Engineer: Which surface does this nanobody cover on its target, a reductase C-terminal domain-containing protein from Actinomycetes?

The target sequence: MCWGVHSTDQYDLGMEYTGYAEPGGYDRVVFRGDVAGREFIAFWLAGGKVLAGMNVNVWDVTDPIRELVRSGRPVDAERLADPAVPLGEL

The starting nanobody: EVQLVESGGGLVQPGGSLRLSCAASGGTFYLNRVGWFRQAPGKEREFVAAILAIISYTAYADSVKGRFTISADNSKNTAYLQMNSLKPEDTAVYYCAKRFNRGPYDWGQGTLVTVSS

This is the structural model for those sequences.
Amino acid sequence: MCWGVHSTDQYDLGMEYTGYAEPGGYDRVVFRGDVAGREFIAFWLAGGKVLAGMNVNVWDVTDPIRELVRSGRPVDAERLADPAVPLGEL
Amino acid sequence: EVQLVESGGGLVQPGGSLRLSCAASGGTFYLNRVGWFRQAPGKEREFVAAILAIISYTAYADSVKGRFTISADNSKNTAYLQMNSLKPEDTAVYYCAKRFNRGPYDWGQGTLVTVSS
Repeated sequence: MCWGVHSTDQYDLGMEYTGYAEPGGYDRVVFRGDVAGREFIAFWLAGGKVLAGMNVNVWDVTDPIRELVRSGRPVDAERLADPAVPLGEL
Repeated sequence: EVQLVESGGGLVQPGGSLRLSCAASGGTFYLNRVGWFRQAPGKEREFVAAILAIISYTAYADSVKGRFTISADNSKNTAYLQMNSLKPEDTAVYYCAKRFNRGPYDWGQGTLVTVSS
């Protein structure tokens, strides 16, 4: 029981996944934030609508991601990728 | 019920190569962190490598960097560990594990790799 906890935490990502993008059910992935620095959100889109989001080492964003997914409304990919645009204003 | 099945272990001479596979039944495998761990006789289980394929994230233990490569085939729900330049100290039972979100790890039953000197 005591193995892997320290080693795994060292190499693991802090992440949450909201919504669901089936394999083959999305046409675009949009990144927001610092991918190389492992502090970003990834969004899976189909027809401009957000199917799912994954926040990596970015916290307290699941509510606005969930609203984007639930709403089903089209979003501008450029704005989605822009960290200067608040998630709640998309 | 989701199960992980490791395969590809065996006996190999030092300097040789083996490719391990970890197949998962069902689920959304490509969204999972999938990793390999190993346990040698009389030692604690240790991290070897991990992948989160959907964002192209990989990580390796220092002891295997440059010799081992983890990859995944999302269409087959399978992760692979290519082990090159094998050494006697790589002898261990290799375990596949996966984790979704902040959930618990699921473990396979292990596959034995023996590198004889």

Analyst: It covers several strands and their neighbouring loops, where aromatic and aliphatic side chains lie beside charged ones. All structures and binding outcomes here are computed rather than measured, and may be mistaken. Numbering runs sequentially along each chain, without an antibody scheme.

Engineer: With the starting design as the current lead, what does serine in place of Tyr57 do?

Analyst: This CDR2 tyrosine rests against target Leu13 and Arg38 and hydrogen-bonds to the backbone of target Tyr11. The substitution is predicted to impair binding. No reliable pose emerges, but serine is probably too short to reach those partners.

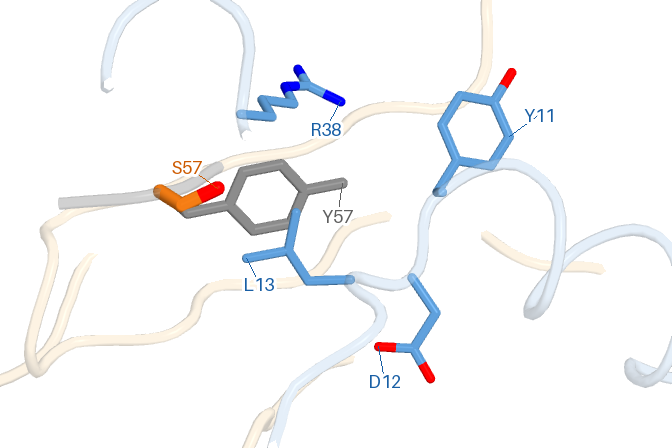
Serine in place of Tyr57 is overlaid on the earlier pose, with the old side chain gray, the new orange, and target Tyr11, Leu13 and Arg38 blue. Dashes in these pictures mark polar contacts in a single prediction; the text goes by what most predictions agree on, which may be fewer bonds.

Engineer: What about isoleucine in place of Thr28, phenylalanine in place of Tyr30, lysine in place of Asn101 and aspartate in place of Tyr105?

Analyst: In CDR1, Thr28 touches target Tyr20, while Tyr30 meets target Pro23 and bonds to the Ala21 backbone. In CDR3, Asn101 contacts target Glu16 and Tyr17, bonding to the latter's backbone, and Tyr105 grazes target Asp12. Predicted binding is weaker. Without a dependable pose, the four effects cannot be separated.

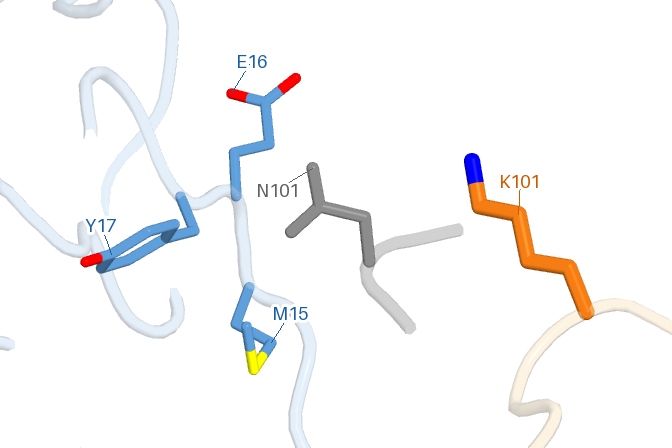
Lysine in place of Asn101 is overlaid on the earlier pose beside target Met15, Glu16 and Tyr17.

Engineer: And phenylalanine in place of Leu31, with leucine in place of Ile54?

Analyst: Leu31 in CDR1 lies against target Tyr17 and Tyr20, and Ile54 in CDR2 against target Trp44. The pair is predicted to improve binding and becomes the current lead. Phe31 keeps both partners, while Leu54 reaches target Tyr17, Trp44 and Met54. The pose shifts: binder Tyr30 loses its hydrogen bond, and binder Tyr57 gains one to the target Val35 backbone. Fuller hydrophobic packing may explain the gain.

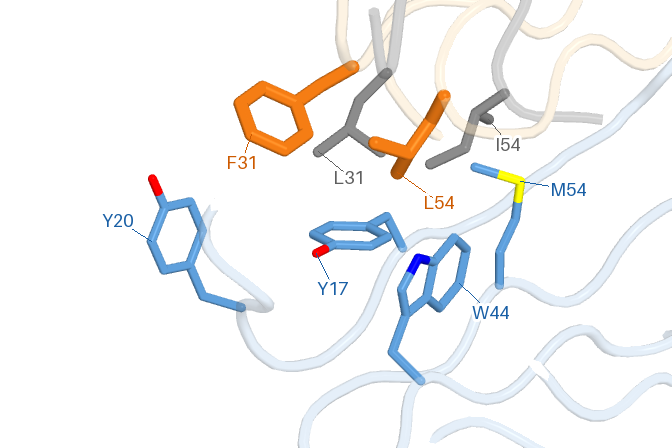
Phenylalanine in place of Leu31 and leucine in place of Ile54 appear with target Tyr17, Tyr20, Trp44 and Met54.

Engineer: How about histidine in place of Arg33 and tryptophan in place of Tyr105?

Analyst: Both old residues engage target Asp12, Arg33 in CDR1 by a salt bridge and Tyr105 by a hydrogen bond. This variant is less likely to bind, by the model. Its pose is uncertain, though disturbing both polar links together may be the cost.

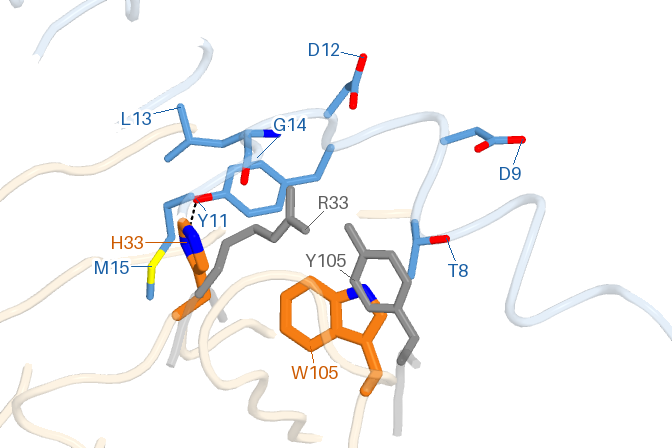
Histidine in place of Arg33 and tryptophan in place of Tyr105 appear with target Tyr11, Asp12 and Leu13.

Engineer: What happens with glycine in place of Asn101?

Analyst: Asn101 touches target Glu16 and bonds to the target Tyr17 backbone. Predicted binding is much weaker, with no trustworthy pose. Glycine removes the side chain and may leave CDR3 too flexible.

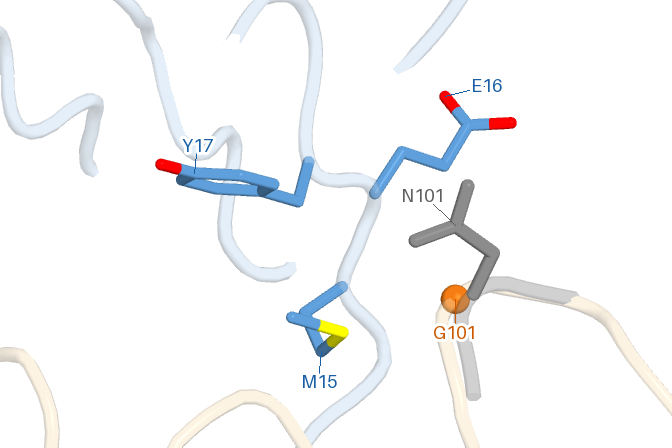
Glycine in place of Asn101 is overlaid on the earlier pose near target Met15, Glu16 and Tyr17.

Engineer: And leucine in place of Arg99?

Analyst: This CDR3 arginine has no consistent target partner in the current lead. The substitution is predicted to impair binding greatly. No clear pose results, and the contacts do not explain the loss.

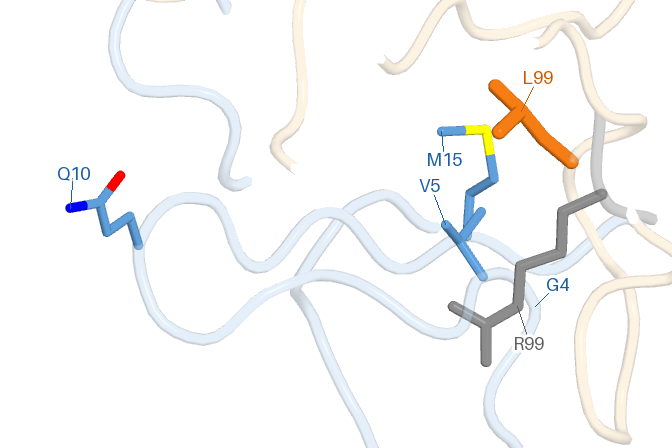
Leucine in place of Arg99 is shown with target Gly4, Val5, Gln10 and Met15.

Engineer: What of tyrosine in place of Ala50, plus aspartate in place of Arg102?

Analyst: Ala50 in CDR2 only brushes target Leu13, and Arg102 in CDR3 leans on target Glu16 and Trp59. By the model, this variant is far less likely to bind. Its placement is unresolved, but tyrosine might crowd the interface, and aspartate might repel target Glu16.

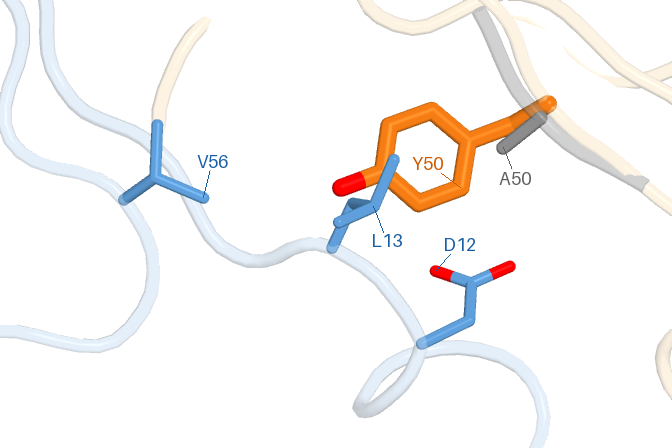
Tyrosine in place of Ala50 is overlaid on the earlier pose near target Asp12, Leu13 and Val56.

Engineer: How does leucine in place of Tyr105 fare?

Analyst: Tyr105 hydrogen-bonds to target Asp12. Predicted binding is about the same, so the current lead stays. The pose shifts and leucine meets target Cys2 and Trp3, perhaps offsetting the lost bond.

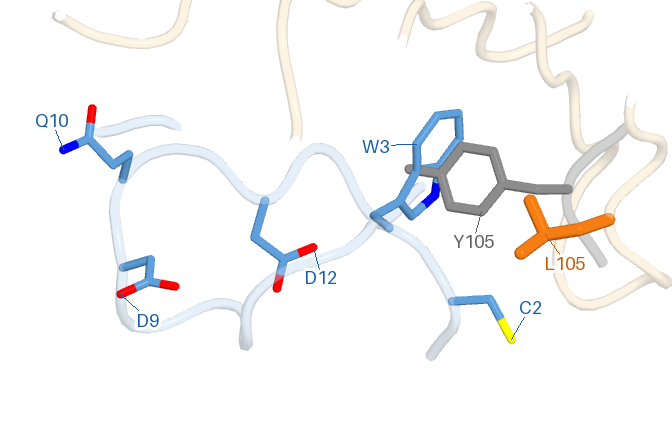
Leucine in place of Tyr105 appears with target Cys2, Trp3 and Asp12.

Engineer: What about arginine in place of Tyr30, alanine in place of Arg33, isoleucine in place of Leu52 and tyrosine in place of Phe100?

Analyst: Tyr30 touches target Pro23, Arg33 pairs with target Asp12, and Leu52 in CDR2 contacts target Leu13 and Val56. Phe100 in CDR3 lacks a stable partner. Predicted binding is stronger, making this the current lead. Arg30 skims the target, Ala33 meets target Leu13, and Ile52 sits against target Met54 and Val56. Tyr100 lies along target Met15 and Glu16 and bonds to the Tyr17 backbone, while binder Asn101 switches to a backbone-to-backbone bond with target Met15. These gains may outweigh the lost salt bridge, though no single substitution can be credited.

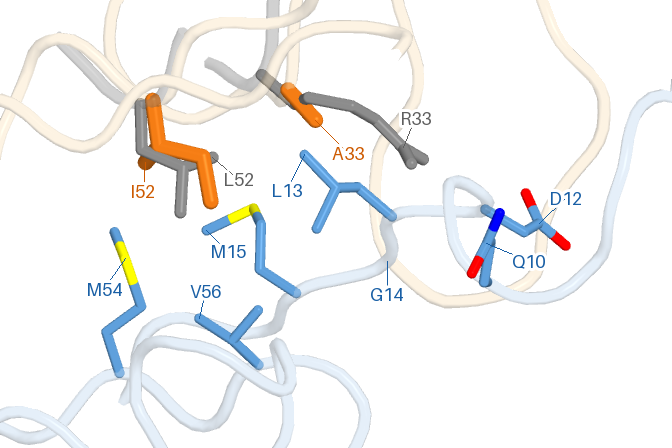
Isoleucine in place of Leu52 and alanine in place of Arg33 appear with target Asp12, Leu13, Met54 and Val56.

Engineer: And isoleucine in place of Leu54, with phenylalanine in place of Tyr100?

Analyst: Leu54 contacts target Tyr17, Trp44 and Met54, and Tyr100 holds the target strand from Met15 to Tyr17. Together these reversions are predicted to impair binding severely. Ile54 keeps only target Trp44, and Phe100 has no lasting contact. Both leucine's branching and tyrosine's hydroxyl may matter.

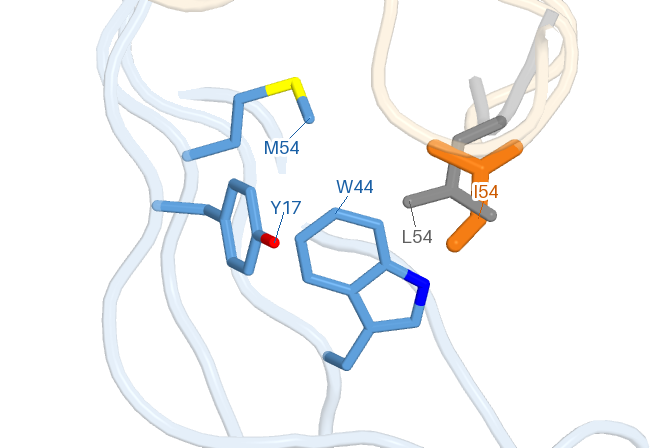
Isoleucine in place of Leu54 is shown with target Tyr17, Trp44 and Met54.

Engineer: What do proline in place of Ile55 and arginine in place of Asn101 do?

Analyst: Ile55 in CDR2 nestles among target Phe31, Phe40, Trp44 and Met54. Asn101 bonds to the target Met15 backbone and touches Glu16. Predicted binding is far weaker, with no settled pose. Proline could distort CDR2, or arginine could be too bulky beside the strand.

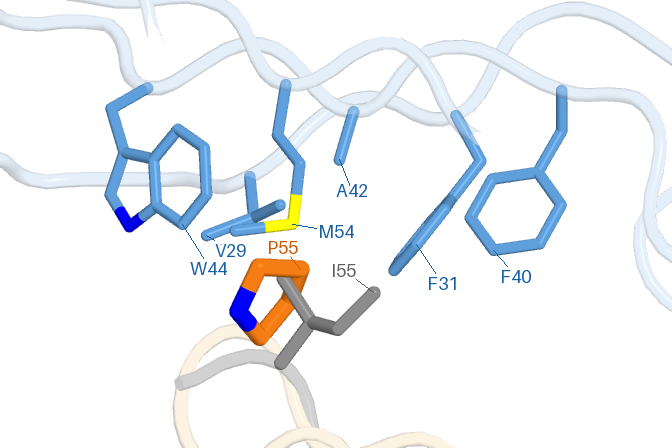
Proline in place of Ile55 is overlaid on the earlier pose among target Phe31, Phe40, Trp44 and Met54.

Engineer: How about phenylalanine in place of Arg102?

Analyst: Arg102 rests on target Trp59. The model makes this variant less likely to bind. Phenylalanine touches target Gly14, Glu16, Asn57 and Trp59, but binder Tyr100 loses its hold on the strand. The added packing seems to come at a neighbour's expense.

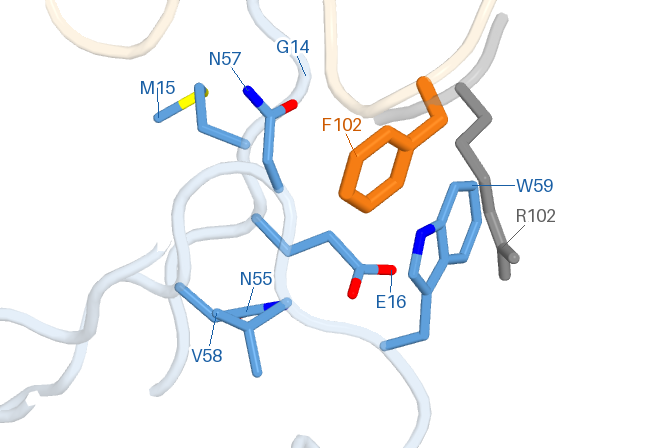
Phenylalanine in place of Arg102 appears with target Gly14, Glu16, Asn57 and Trp59.

Engineer: What about phenylalanine in place of Tyr57, glycine in place of Ala59, asparagine in place of Arg99 and alanine in place of Tyr100?

Analyst: Tyr57 contacts target Leu13, Val35 and Phe40, bonding to the Val35 backbone. Ala59 in CDR2 grazes target Arg38, Arg99 now forms a salt bridge with target Asp12, and Tyr100 holds the strand. The set is predicted to impair binding sharply. There is no reliable pose, but several polar links probably disappear together.

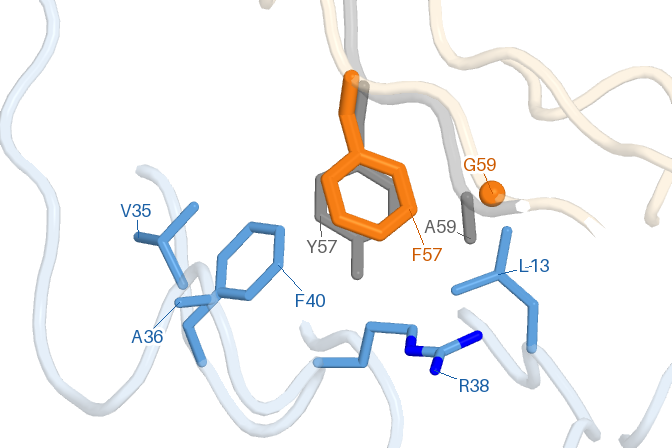
Phenylalanine in place of Tyr57 and glycine in place of Ala59 appear with target Leu13, Val35, Arg38 and Phe40.

Engineer: And tryptophan in place of Ile55?

Analyst: Ile55 occupies the hydrophobic patch around target Phe40, Trp44 and Met54. Binding is much less likely, by the model. The pose is undetermined, but the double ring is plausibly too large for that space.

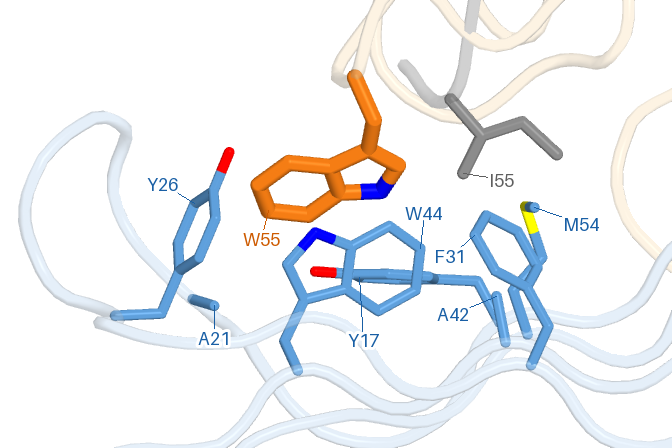
Tryptophan in place of Ile55 is shown with target Tyr17, Phe31, Trp44 and Met54.

Engineer: What of phenylalanine in place of Asn32, phenylalanine in place of Leu54, valine in place of Tyr57 and threonine in place of Tyr100?

Analyst: Asn32 in CDR1 brushes target Met15, and Leu54 meets target Tyr17, Trp44 and Met54. The two tyrosines bond to the backbones of target Val35 and Tyr17. Predicted binding is weaker. In a shifted pose, Phe32 and Thr100 only graze target Met15, Phe54 trades target Met54 for Tyr26, and Val57 retains target Leu13 and Phe40. Losing both hydrogen bonds may contribute.

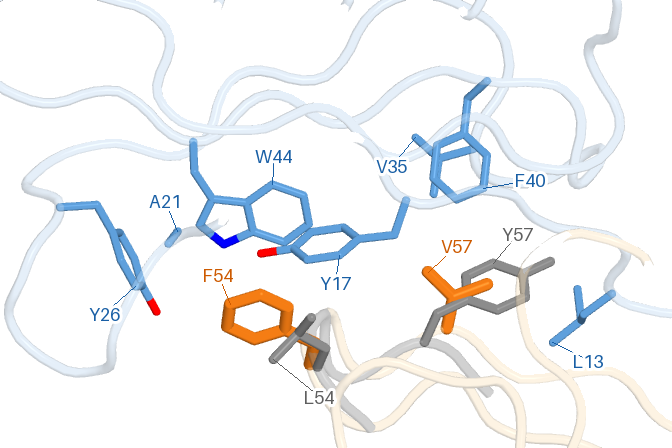
Valine in place of Tyr57 and phenylalanine in place of Leu54 appear with target Leu13, Tyr26, Phe40 and Trp44.

Engineer: How about asparagine in place of Ile52, threonine in place of Tyr57, lysine in place of Arg102 and isoleucine in place of Tyr105?

Analyst: Ile52 touches target Met54 and Val56, and Arg102 target Trp59. Tyr57 and Tyr105 hydrogen-bond to target Val35 and Asp12, respectively. The model finds this variant far less likely to bind and gives no firm pose. Weakened hydrophobic packing in CDR2 is one possible cause.

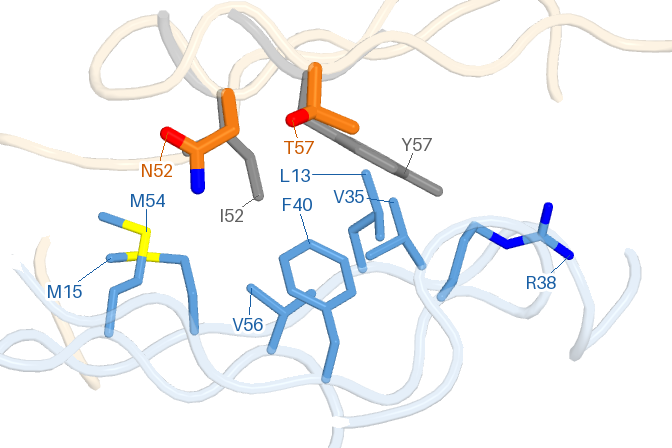
Threonine in place of Tyr57 and asparagine in place of Ile52 are overlaid on the earlier pose near target Leu13, Val35, Met54 and Val56.

Engineer: And glycine in place of Arg30?

Analyst: Arg30 lightly touches target Tyr20, Ala21 and Pro23. The substitution is predicted to impair binding. Glycine makes no persistent contact, and since so little is lost directly, a looser CDR1 may be responsible.

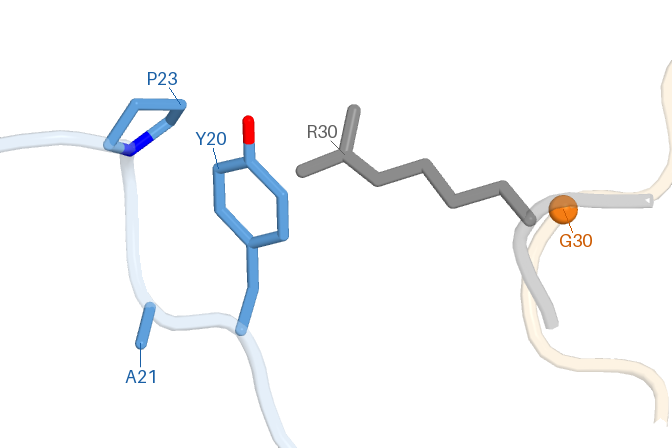
Glycine in place of Arg30 appears with target Tyr20, Ala21 and Pro23.

Engineer: What does serine in place of Asn101 do?

Analyst: Asn101 pairs backbones with target Met15 and touches Glu16. This variant is more likely to bind, by the model, and becomes the current lead. Serine keeps both contacts and adds a hydrogen bond to target Glu16, probably because its short hydroxyl side chain suits the carboxylate.

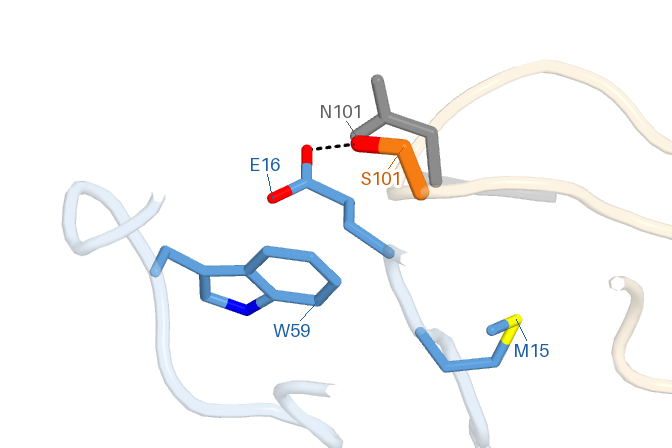
Serine in place of Asn101 appears with target Met15, Glu16 and Trp59.

Engineer: And proline in place of Thr58?

Analyst: Thr58 in CDR2 has no regular target contact. Predicted binding is stronger, so proline joins the current lead. It has no steady partner either, and binder Lys65 now approaches the like-charged target Arg38. The contacts do not explain the gain, though proline may stiffen the backbone.

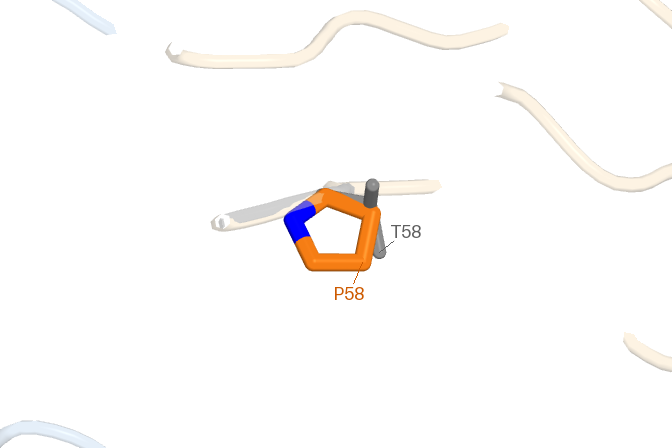
Proline in place of Thr58 is shown with no target residue close enough to draw.

Engineer: Which design is best overall?

Analyst: The one carrying Arg30, Phe31, Ala33, Ile52, Leu54, Pro58, Tyr100 and Ser101. Its predicted binding is far stronger than the starting design's, with moderate confidence in the interface.

Its sequence: EVQLVESGGGLVQPGGSLRLSCAASGGTFRFNAVGWFRQAPGKEREFVAAIIALISYPAYADSVKGRFTISADNSKNTAYLQMNSLKPEDTAVYYCAKRYSRGPYDWGQGTLVTVSS

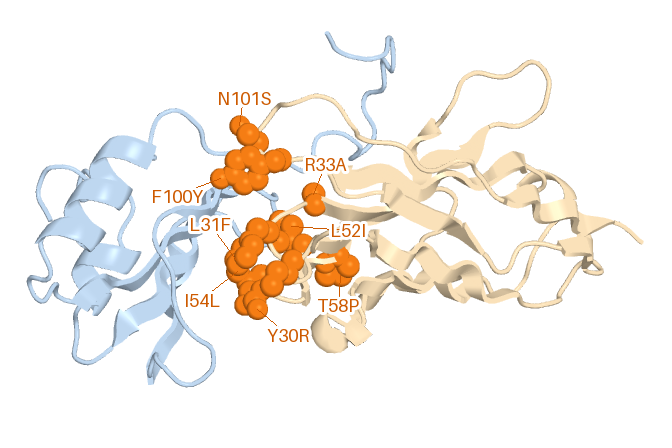
The whole complex shows the target in pale blue, the binder in pale orange and side chains that differ from the start as orange spheres.

Engineer: What does this target want from a binder?

Analyst: The predictions favor medium-sized aliphatic side chains at binder positions 52, 54 and 55, covering the hydrophobic surface around target Phe40, Trp44, Met54 and Val56. They also favor tyrosines at binder positions 57 and 100, which combine packing with hydrogen bonds to the target backbone, although much of this evidence comes from combined substitutions.

Single substitutions support serine at binder position 101 beside target Glu16, proline at 58, and keeping binder Arg99 and Arg102. The latter ends up against target Trp59, with a salt bridge to Asp60. In the binder, the predictions argue against glycine at 30 or 101, tryptophan at 55, a small residue at 57, and extra packing at 102 that costs Tyr100 its hold on the strand.